# Editing a minibinder against the EAK-6 phosphatase domain

The binder covered a surface of helices and loops, mixing hydrophobic and charged side chains, on the tyrosine-protein phosphatase domain of Caenorhabditis elegans EAK-6. All structures were computed, so every binding effect is a prediction rather than a measurement.

Target sequence: INQRINIIADFDRYQRARTISEGQRTENIHRNIYGAVPYDYNLVNLTSTQRNPLGYINASVAEFPEIGRHYIITGAAQDTQIPFFWQMVFEQKSPAIVMLLEDVELGIEKSDKYFPNNTREELKFGIYDITCKEFVKRNILEYRLLEVSVGNETHQVHHYKFHGWTEFNLPKYEDFMAFYNTMKEVGVPLLAVMKNNCMSSFFKKYHHTPPTNAPIIQCSTGGARCGVFIIIDILINLIDNRIKNSYSIEWWMLKVRSKRNHSALTNQQHSFIYDIIIKY

Starting 68-residue minibinder: MSKEIEYYAELMGVYIDEDGKKSYDPNPAVKLKDGTYQIIGSLDEPKTLEELKEEFNAENIEVTKVKL

Modelled complex:
């Protein structure tokens, strides 16, 4: 316990050296989510456009070569930034969006509506036409198969929206696991496999699933809830594949903090990860 | 047994994918006086840069001393 506290304190001192200058530019500062500014080194880069000449989006590439998994971390979709969110999905060819926030939390609007609700409905954001191809609703989740279209090109993305997890609570074990397992049942398994030459030597043996593009994990600011979900996804995948894990939960927390600014977990969130893994 | 710490460092794993695109993975660490590095939060024993490069499967590891 004391050793783990010291490790976290050492990491906090280390983290202060990381630059955040791109999100602080006058051209970009209004594009940030609730004032959260991502690290420079792993920003998602969009193709330059007239409305966004620097190609900036508040989104972070989170690669974990140690276990061959990768994600894109971002926050709530805000009105003026929705076209750039869809540009990211289209350019990255992301296979899935895991939405870990409600539209409104405790009376505060967290995300604007950025996708059509029902099958066959269509919305347009900038040049991107978004069509809902499939819709399944359960108590704890909404699943949609969405199609992003630009001219003659299309891309399909699986959208998973979790109900009942807000900034100030934790879901029950049963609800989180119902969401996680149902995600596999009503869509496709969450695939986040990195290319071979970006995997650690440890995970080359594990590599029997073809590589995929990075799924998008979304919460309010792209911080703590995203981190909790990603760590659990990593650990479940290690357990499911019977891979010995030499890294502590605290190490994974530090790795996530190194990928996304403002992603420190509370003690309750830390305990929740332990509780999920122990019961699993 | 703890070994004496020389300084804190960032070990930046550098990766090149099959299309030639570079990516980076930072690893906070402490450098020990015996020349090995302990990854902060890892359960593994301290390792040399060559051992870590092989474990990470990285093209290279760039070391930056971190001032505290």
């Amino acid at each position: 316990i004391n050793q783990r506290i010291n490790i976290i304190a050492d990491f906090d001192r280390y983290q202060r050296a990381r630059t955040i200058s791109e999100g602080q530019r006058t051209e970009n500062i209004h594009r940030n989510i609730y004032g959260a500014v991502p690290y420079d080194y792993n920003l998602v880069n969009l193709t330059s456009t007239q409305r966004n000449p620097l190609g900036y989006i508040n989104a972070s590439v989170a690669e974990f070569p140690e276990i061959g998994r990768h994600y894109i971390i971002t926050g709530a979709a805000q009105d003026t930034q929705i076209p750039f969110f869809w540009q990211m999905v289209f350019e990255q060819k992301s296979p899935a969006i895991v939405m870990l926030l409600e539209d409104v939390e405790l009376g505060i609007e967290k995300s604007d509506k950025y996708f059509p609700n029902n099958t066959r409905e269509e919305l347009k954001f900038g040049i991107y036409d978004i069509t809902c191809k499939e819709f399944v609703k359960r108590n704890i989740l909404e699943y949609r198969l969405l199609e992003v279209s630009v001219g003659n090109e299309t891309h399909q993305v699986h959208h998973y929206k979790f109900h009942g997890w807000t900034e100030f609570n934790l879901p029950k074990y049963e609800d989180f696991m119902a969401f996680y397992n149902t995600m596999k049942e009503v869509g496709v398994p969450l695939l986040a496999v990195m290319k071979n030459n970006c995997m650690s030597s440890f995970f080359k043996k594990y590599h029997h699933t073809p590589p995929t593009n990075a799924p998008i994990i979304q919460c309010s600011t792209g911080g703590a809830r995203c981190g909790v979900f990603i760590i659990i996804d990593i650990l479940i995948n290690l357990i499911d594949n019977r891979i010995k894990n030499s890294y502590s939960i605290e190490w994974w927390m530090l790795k996530v903090r190194s990928k996304r600014n403002h992603s420190a977990l509370t003690n309750q969130q830390h305990s929740f990860i332990y509780d999920i893994i122990i019961k699993y | 047994m703890s070994k004496e710490i020389e300084y804190y460092a960032e070990l930046m794993g550098v990766y090149i994918d099959e299309d030639g695109k570079k990516s980076y993975d930072p690893n906070p660490a402490v450098k020990l006086k015996d020349g090995t590095y302990q990854i902060i939060g890892s359960l593994d024993e301290p390792k040399t840069l060559e051992e870590l490069k092989e474990e990470f499967n990285a093209e290279n590891i760039e070391v930056t001393k971190v001032k505290l």

Each step edited the best design so far, the parent sequence. Residues belong to the binder unless attributed to the target.

## 1. Ser23Pro + Asp25Met

In a word, the prediction for Ser23Pro + Asp25Met was worse. In the second strand, Ser23 had hydrogen-bonded to target Glu63, while Asp25 formed salt bridges with target Lys255 and Lys259. The variant could not be placed reliably, perhaps because proline lacks the hydroxyl and methionine the charge.

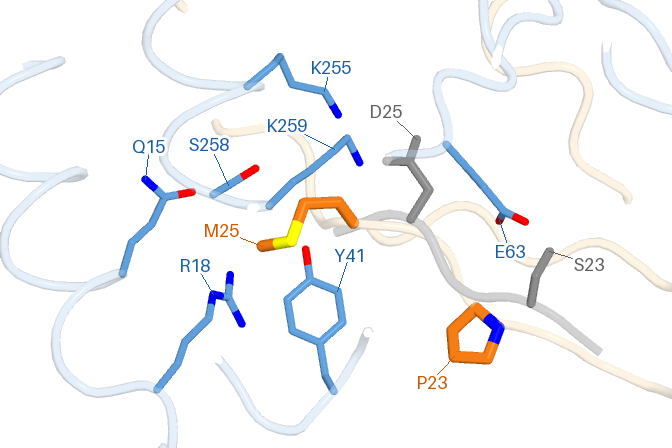
Ser23Pro + Asp25Met near target Glu63, Lys255 and Lys259, with old side chains gray, new ones orange and target residues blue. In every panel, a dashed line is a polar contact in that particular model; the text follows the consensus of the predictions, so the two can differ.

## 2. Tyr15Trp + Pro26Tyr

In the Tyr15Trp + Pro26Tyr variant, the predicted interaction was greatly strengthened. In the first strand, Tyr15 had rested against target Pro65 and Cys198; tryptophan covered target Pro65 and Glu66, possibly benefiting from its broader ring. Tyr26 kept the backbone hydrogen bond to target Lys255 but lost proline's packing against target Arg18 and Tyr41. Asn27 and Asp44 gained hydrogen bonds to target Glu66 and Ser246, respectively. Both edits were carried forward, their contributions unresolved.

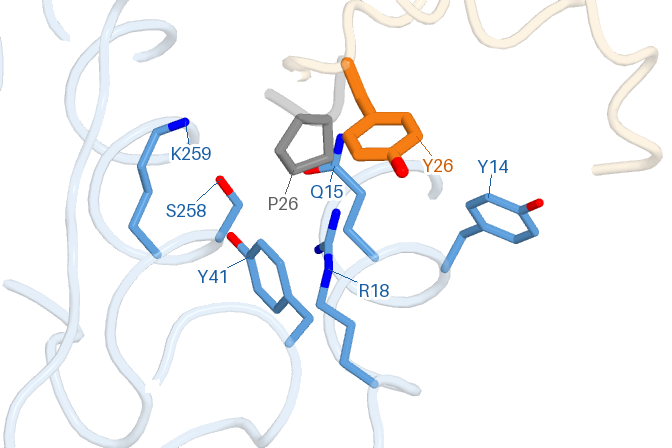
Pro26Tyr near target Tyr14, Arg18 and Tyr41.

## 3. Glu10Lys + Tyr26Leu + Ser42Ala

Carrying Glu10Lys + Tyr26Leu + Ser42Ala, the modelled complex appeared far less stable than the parent's. Glu10 had only grazed the target, Tyr26 bonded through its backbone, and loop residue Ser42 lay against target Tyr247. No dependable pose emerged, and these modest contacts did not explain why.

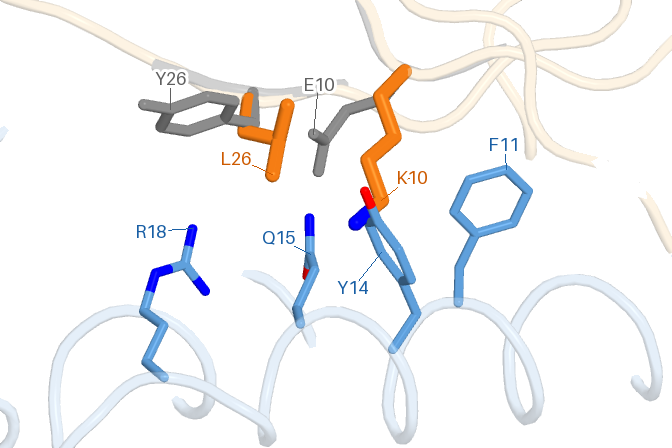
Glu10Lys + Tyr26Leu, overlaid on the parent's pose, near target Phe11, Tyr14 and Arg18.

## 4. Glu18Leu + Tyr24His + Asp25Asn

With Glu18Leu + Tyr24His + Asp25Asn in place, the binder was expected to bind much worse. Glu18 had touched target Lys195, and Tyr24 had skimmed target Pro65. The pose became uncertain, plausibly because neutral asparagine could not sustain the salt bridges of Asp25.

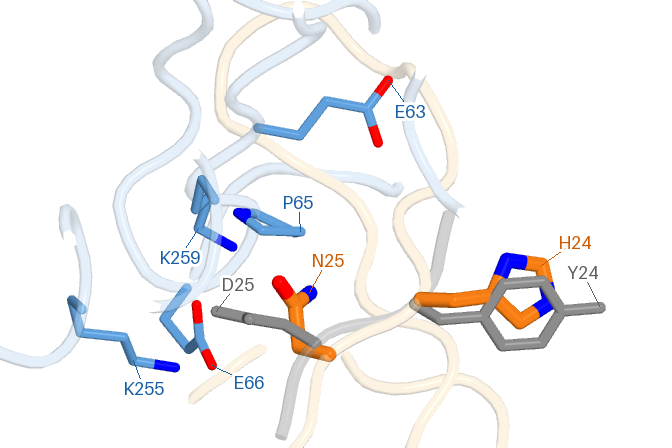
Tyr24His + Asp25Asn, overlaid on the parent's pose, near target Pro65, Lys255 and Lys259.

## 5. Glu10Leu + Trp15Leu + Glu18Ala

With Glu10Leu + Trp15Leu + Glu18Ala, predicted binding fell far below that of the parent sequence. No convincing arrangement was found. Leucine offers less surface than tryptophan to target Pro65 and Glu66, although removing an acid beside target Lys195 may also have mattered.

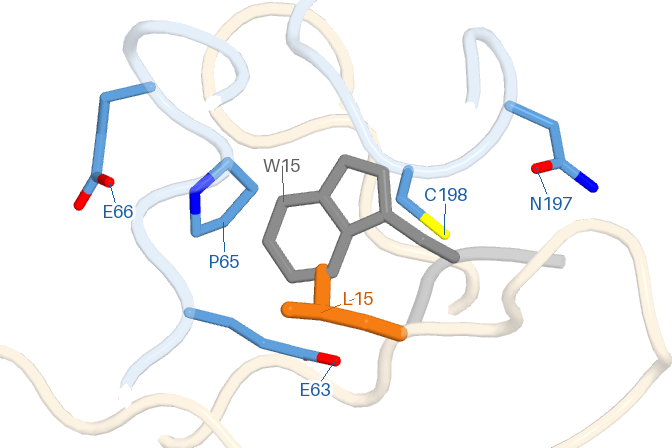
Trp15Leu near target Pro65, Glu66 and Cys198.

## 6. Ile16Val + Asp19Phe + Leu43Phe

After Ile16Val + Asp19Phe + Leu43Phe, the binder was predicted to hold on much more loosely, without a settled pose. Ile16 had made little contact, but Asp19 had paired with target Lys195, a salt bridge phenylalanine cannot form. A ring replacing Leu43 might also have disturbed its backbone hydrogen bond with target Ser246.

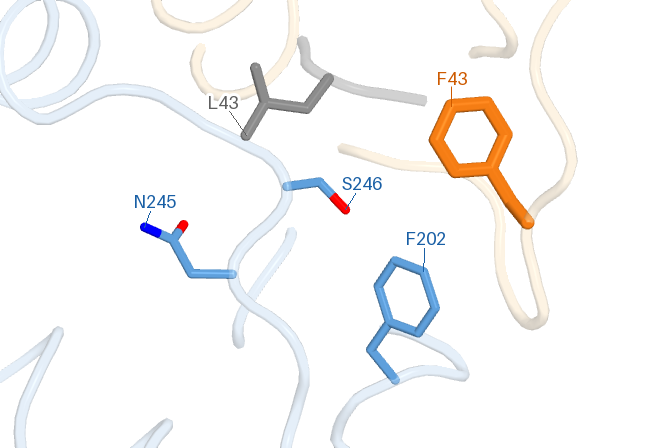
Leu43Phe, overlaid on the parent's pose, near target Asn245 and Ser246.

## 7. Gly41Ala + Glu55Leu

The prediction for Gly41Ala + Glu55Leu was, in short, much worse, and the pose was unreliable. Helical Glu55 had only brushed target Ser200 and Ser201, whereas Gly41 bonded backbone to backbone with target Ser248. An added methyl group may have crowded that loop.

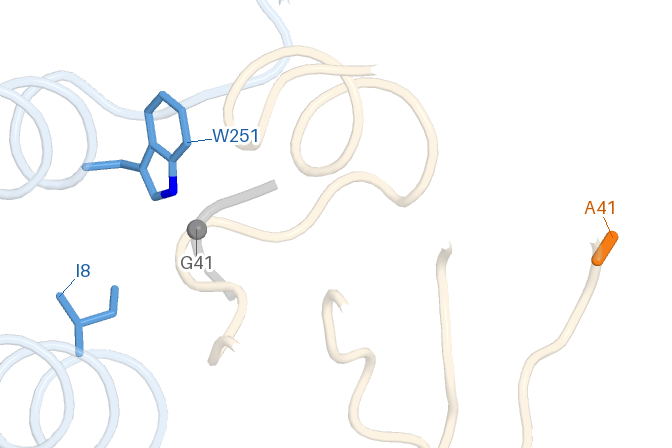
Gly41Ala, overlaid on the parent's pose, near target Ile8 and Trp251.

## 8. Ala9Glu + Ile16Phe + Tyr26Ile

In the Ala9Glu + Ile16Phe + Tyr26Ile variant, the computed interaction was greatly weakened and the pose unresolved. Ala9 had scarcely reached target Phe11, so glutamate may have brought charge near a hydrophobic patch. Position 16 grew bulkier and position 26 lost its ring, leaving the cause open.

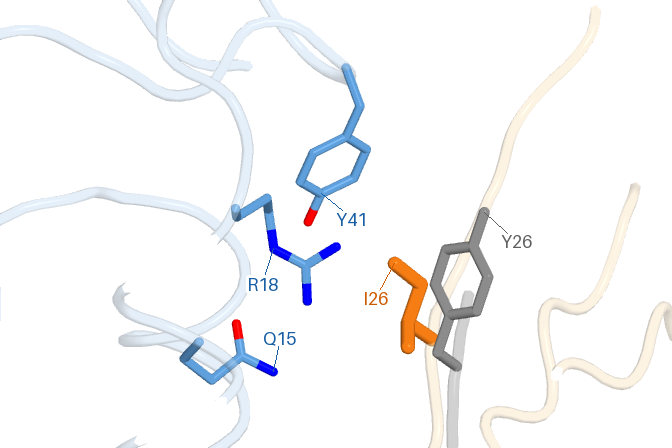
Tyr26Ile near target Gln15, Arg18 and Tyr41.

## 9. Asp25Glu + Glu55Ala + Val66Tyr

Carrying Asp25Glu + Glu55Ala + Val66Tyr, the modelled complex appeared more stable than the parent's. Glu25 retained the salt bridges to target Lys255 and Lys259, its extra length perhaps helping, though it remained near the like-charged target Glu66. Ala55 gained a backbone hydrogen bond to target Lys205, and position 66 moved from target Phe11 and Tyr14 to target Ile7.

Trp15 and Asn27 gained hydrogen bonds to the backbone of target Pro65 and to target Tyr247, respectively, while Tyr26 and Ile40 lost their backbone bonds. No edit could be credited alone, and all three were carried forward.

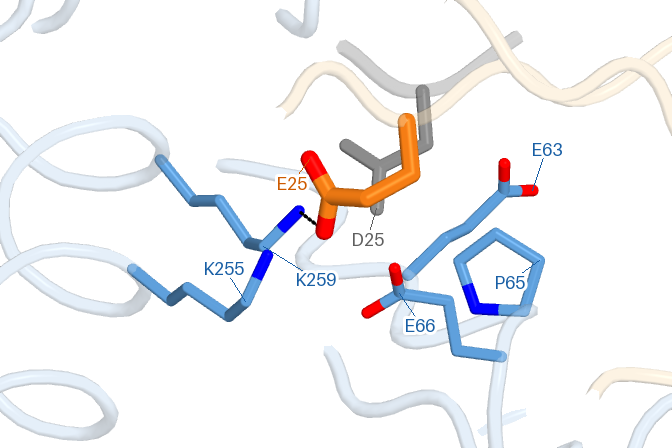
Asp25Glu near target Glu66, Lys255 and Lys259.

## 10. Ile16Met + Glu18Asn + Asn57Leu

With Ile16Met + Glu18Asn + Asn57Leu in place, much poorer binding was expected. Ile16 had bonded backbone to backbone with target Asn197, and Asn57 had nestled against target Ser201 and Phe202. The variant's position was indeterminate; losing strand-favoring isoleucine or the acid beside target Lys195 could have contributed.

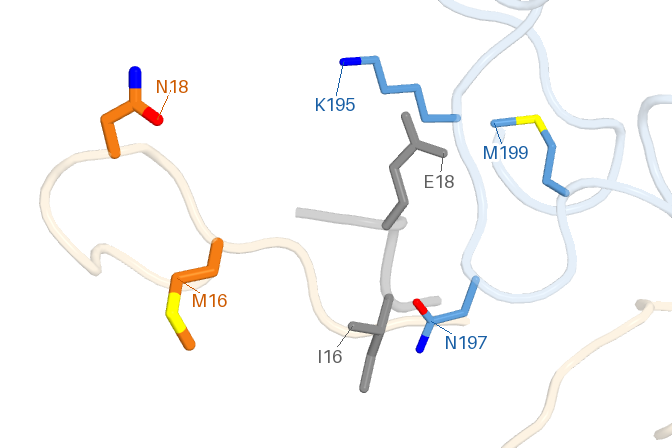
Ile16Met + Glu18Asn, overlaid on the parent's pose, near target Lys195 and Asn197.

## 11. Tyr26Gln + Phe56Val

With Tyr26Gln + Phe56Val, the binder likely ranked far below the parent sequence in predicted binding. Tyr26 had lain against target Phe11, whereas glutamine only grazed target Gln15 and Lys255, suggesting that the ring had been useful. Val56, like Phe56, touched target Glu66, but the binder shifted, losing backbone bonds to target Asn197 and Lys205.

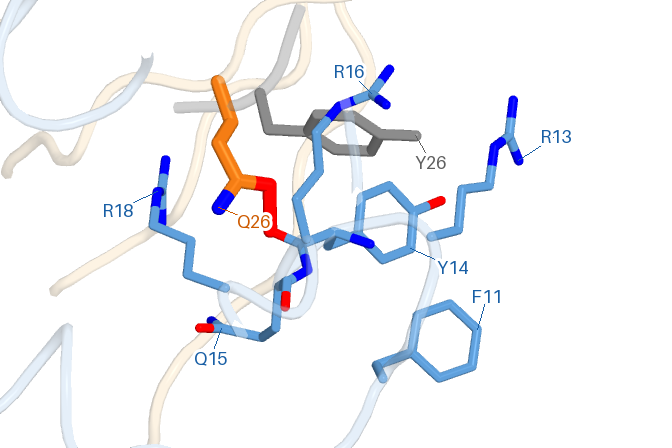
Tyr26Gln near target Phe11, Tyr14 and Gln15.

## 12. Ile5Val + Leu43Ala

After Ile5Val + Leu43Ala, the predicted hold was much looser and the placement doubtful. Ile5 had no persistent target contact, while Leu43 lay along target Ser246, Tyr247 and Ser248. Shortening Leu43 was the likelier cause, though an effect of Ile5Val on folding remained possible.

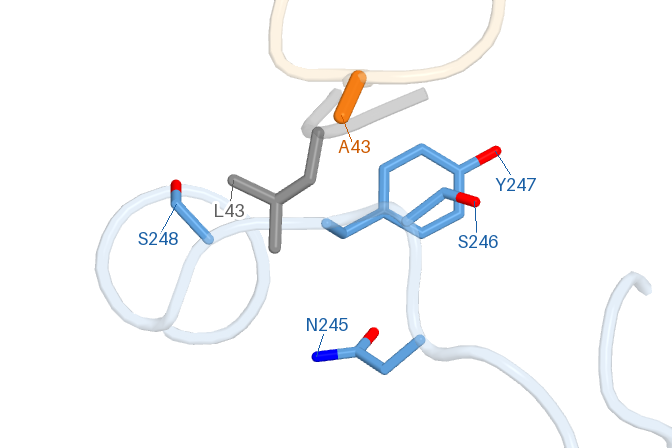
Leu43Ala near target Ser246, Tyr247 and Ser248.

## 13. Tyr8Phe + Gly41Ala + Asp44Glu

Put briefly, Tyr8Phe + Gly41Ala + Asp44Glu was predicted to be much worse. Tyr8 had contacted target Ile7, and Asp44 had formed a salt bridge with target Lys244 and a hydrogen bond with target Ser246. Despite conservative chemistry, no reliable pose survived, suggesting that the loop holding Gly41 and Asp44 had little spare room.

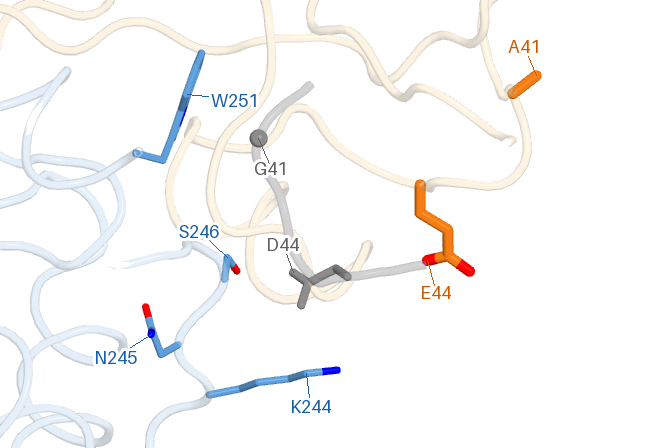
Gly41Ala + Asp44Glu, overlaid on the parent's pose, near target Lys244, Ser246 and Trp251.

## 14. Leu43Asp + Phe56Met

In the Leu43Asp + Phe56Met variant, the predicted interaction was sharply weakened, with no clear pose. Aspartate replaced the hydrophobic side chain along target Ser246 to Ser248, where burying a charge would probably be costly. Methionine also removed the ring beside target Glu66.

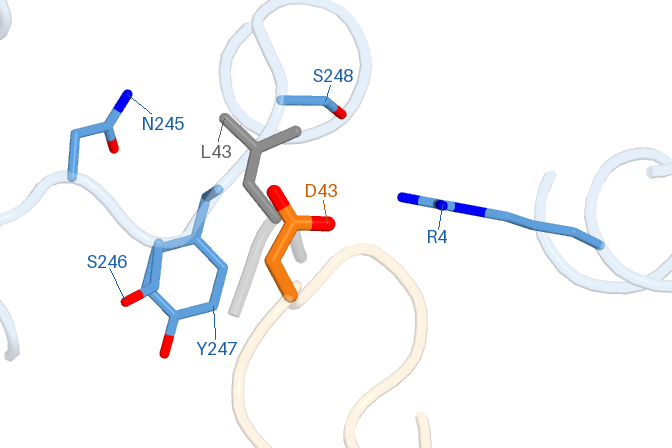
Leu43Asp near target Ser246, Tyr247 and Ser248.

## 15. Tyr8Leu + Trp15Ile + Ile16Gln

Carrying Tyr8Leu + Trp15Ile + Ile16Gln, the modelled complex appeared far less stable, and its geometry was uncertain. The first strand lost its rings against target Ile7 and Pro65. Isoleucine also lacks the indole NH that probably bonded to the backbone of target Pro65, and glutamine may have unsettled the pairing with target Asn197.

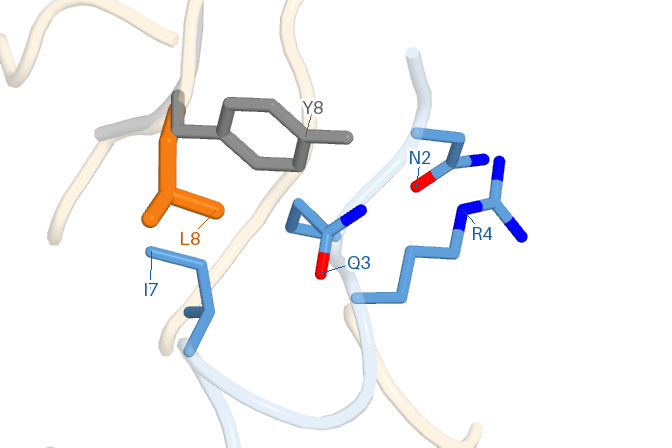
Tyr8Leu, overlaid on the parent's pose, near target Arg4 and Ile7.

## 16. Lys21His + Ile40Asn

With Lys21His + Ile40Asn in place, the binder was expected to bind far worse. Lys21 had formed a salt bridge with target Glu63; histidine, largely neutral, made no lasting contact. Ile40 had packed against target Ile7 and Ile8, whereas asparagine bonded to target Asp10 and touched target Trp251. The binder shifted, and the new contacts apparently did not compensate.

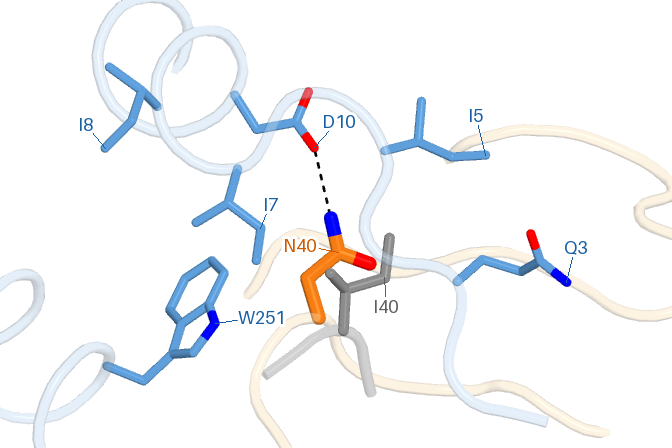
Ile40Asn near target Ile7, Ile8, Asp10 and Trp251.

## 17. Tyr8Gln + Phe56Val + Tyr66Pro

With Tyr8Gln + Phe56Val + Tyr66Pro, predicted binding ranked far below that of the parent sequence. Both tyrosines had flanked target Ile7, and neither replacement kept a steady contact. Val56 still touched target Glu66, but, as in step 11, the pose shifted and Asn57 left target Phe202, hinting that the phenylalanine ring helped position the helix.

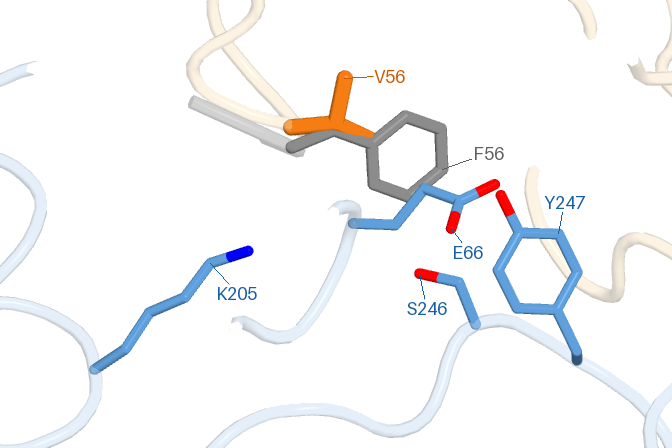
Phe56Val near target Glu66, Lys205 and Tyr247.

## The resulting design and the target's preferences

The best design came from step 9 and carried Tyr15Trp + Asp25Glu + Pro26Tyr + Glu55Ala + Val66Tyr. It was predicted to bind far better than the start, with a confidently modelled interface.

Final sequence: MSKEIEYYAELMGVWIDEDGKKSYEYNPAVKLKDGTYQIIGSLDEPKTLEELKEAFNAENIEVTKYKL

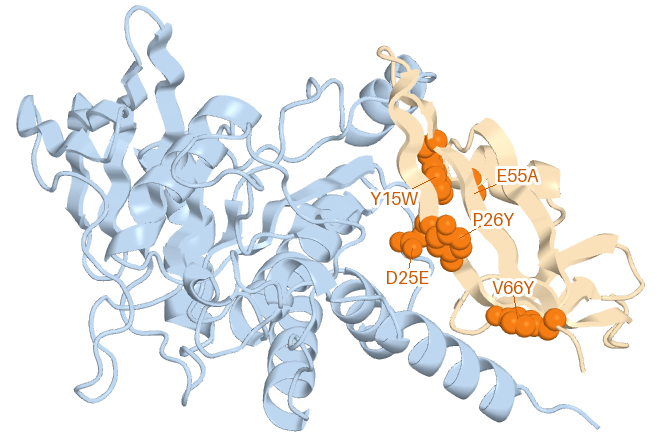
The whole final complex, with the target pale blue, the binder pale orange and side chains differing from the start as orange spheres.

Because edits always came in groups, preferences at single positions remained inferences. The predictions favored tryptophan at binder position 15 over target Pro65, tyrosine at 26 against target Phe11, and phenylalanine at 56. Hydrophobic cover of target Ile7 came from Tyr8, Ile40 and Tyr66.

They also favored complementary charges: acids at 25 for target Lys255 and Lys259, at 18 and 19 for target Lys195, and at 44 for target Lys244, with lysine at 21 for target Glu63. Ile16 and Leu43 supplied backbone pairing with target Asn197 and Ser246, while Ser23 and Asn27 added hydrogen bonds. The predictions argued against neutralizing these charges, shrinking the aromatic side chains, making position 40 polar, or replacing Gly41 or Leu43.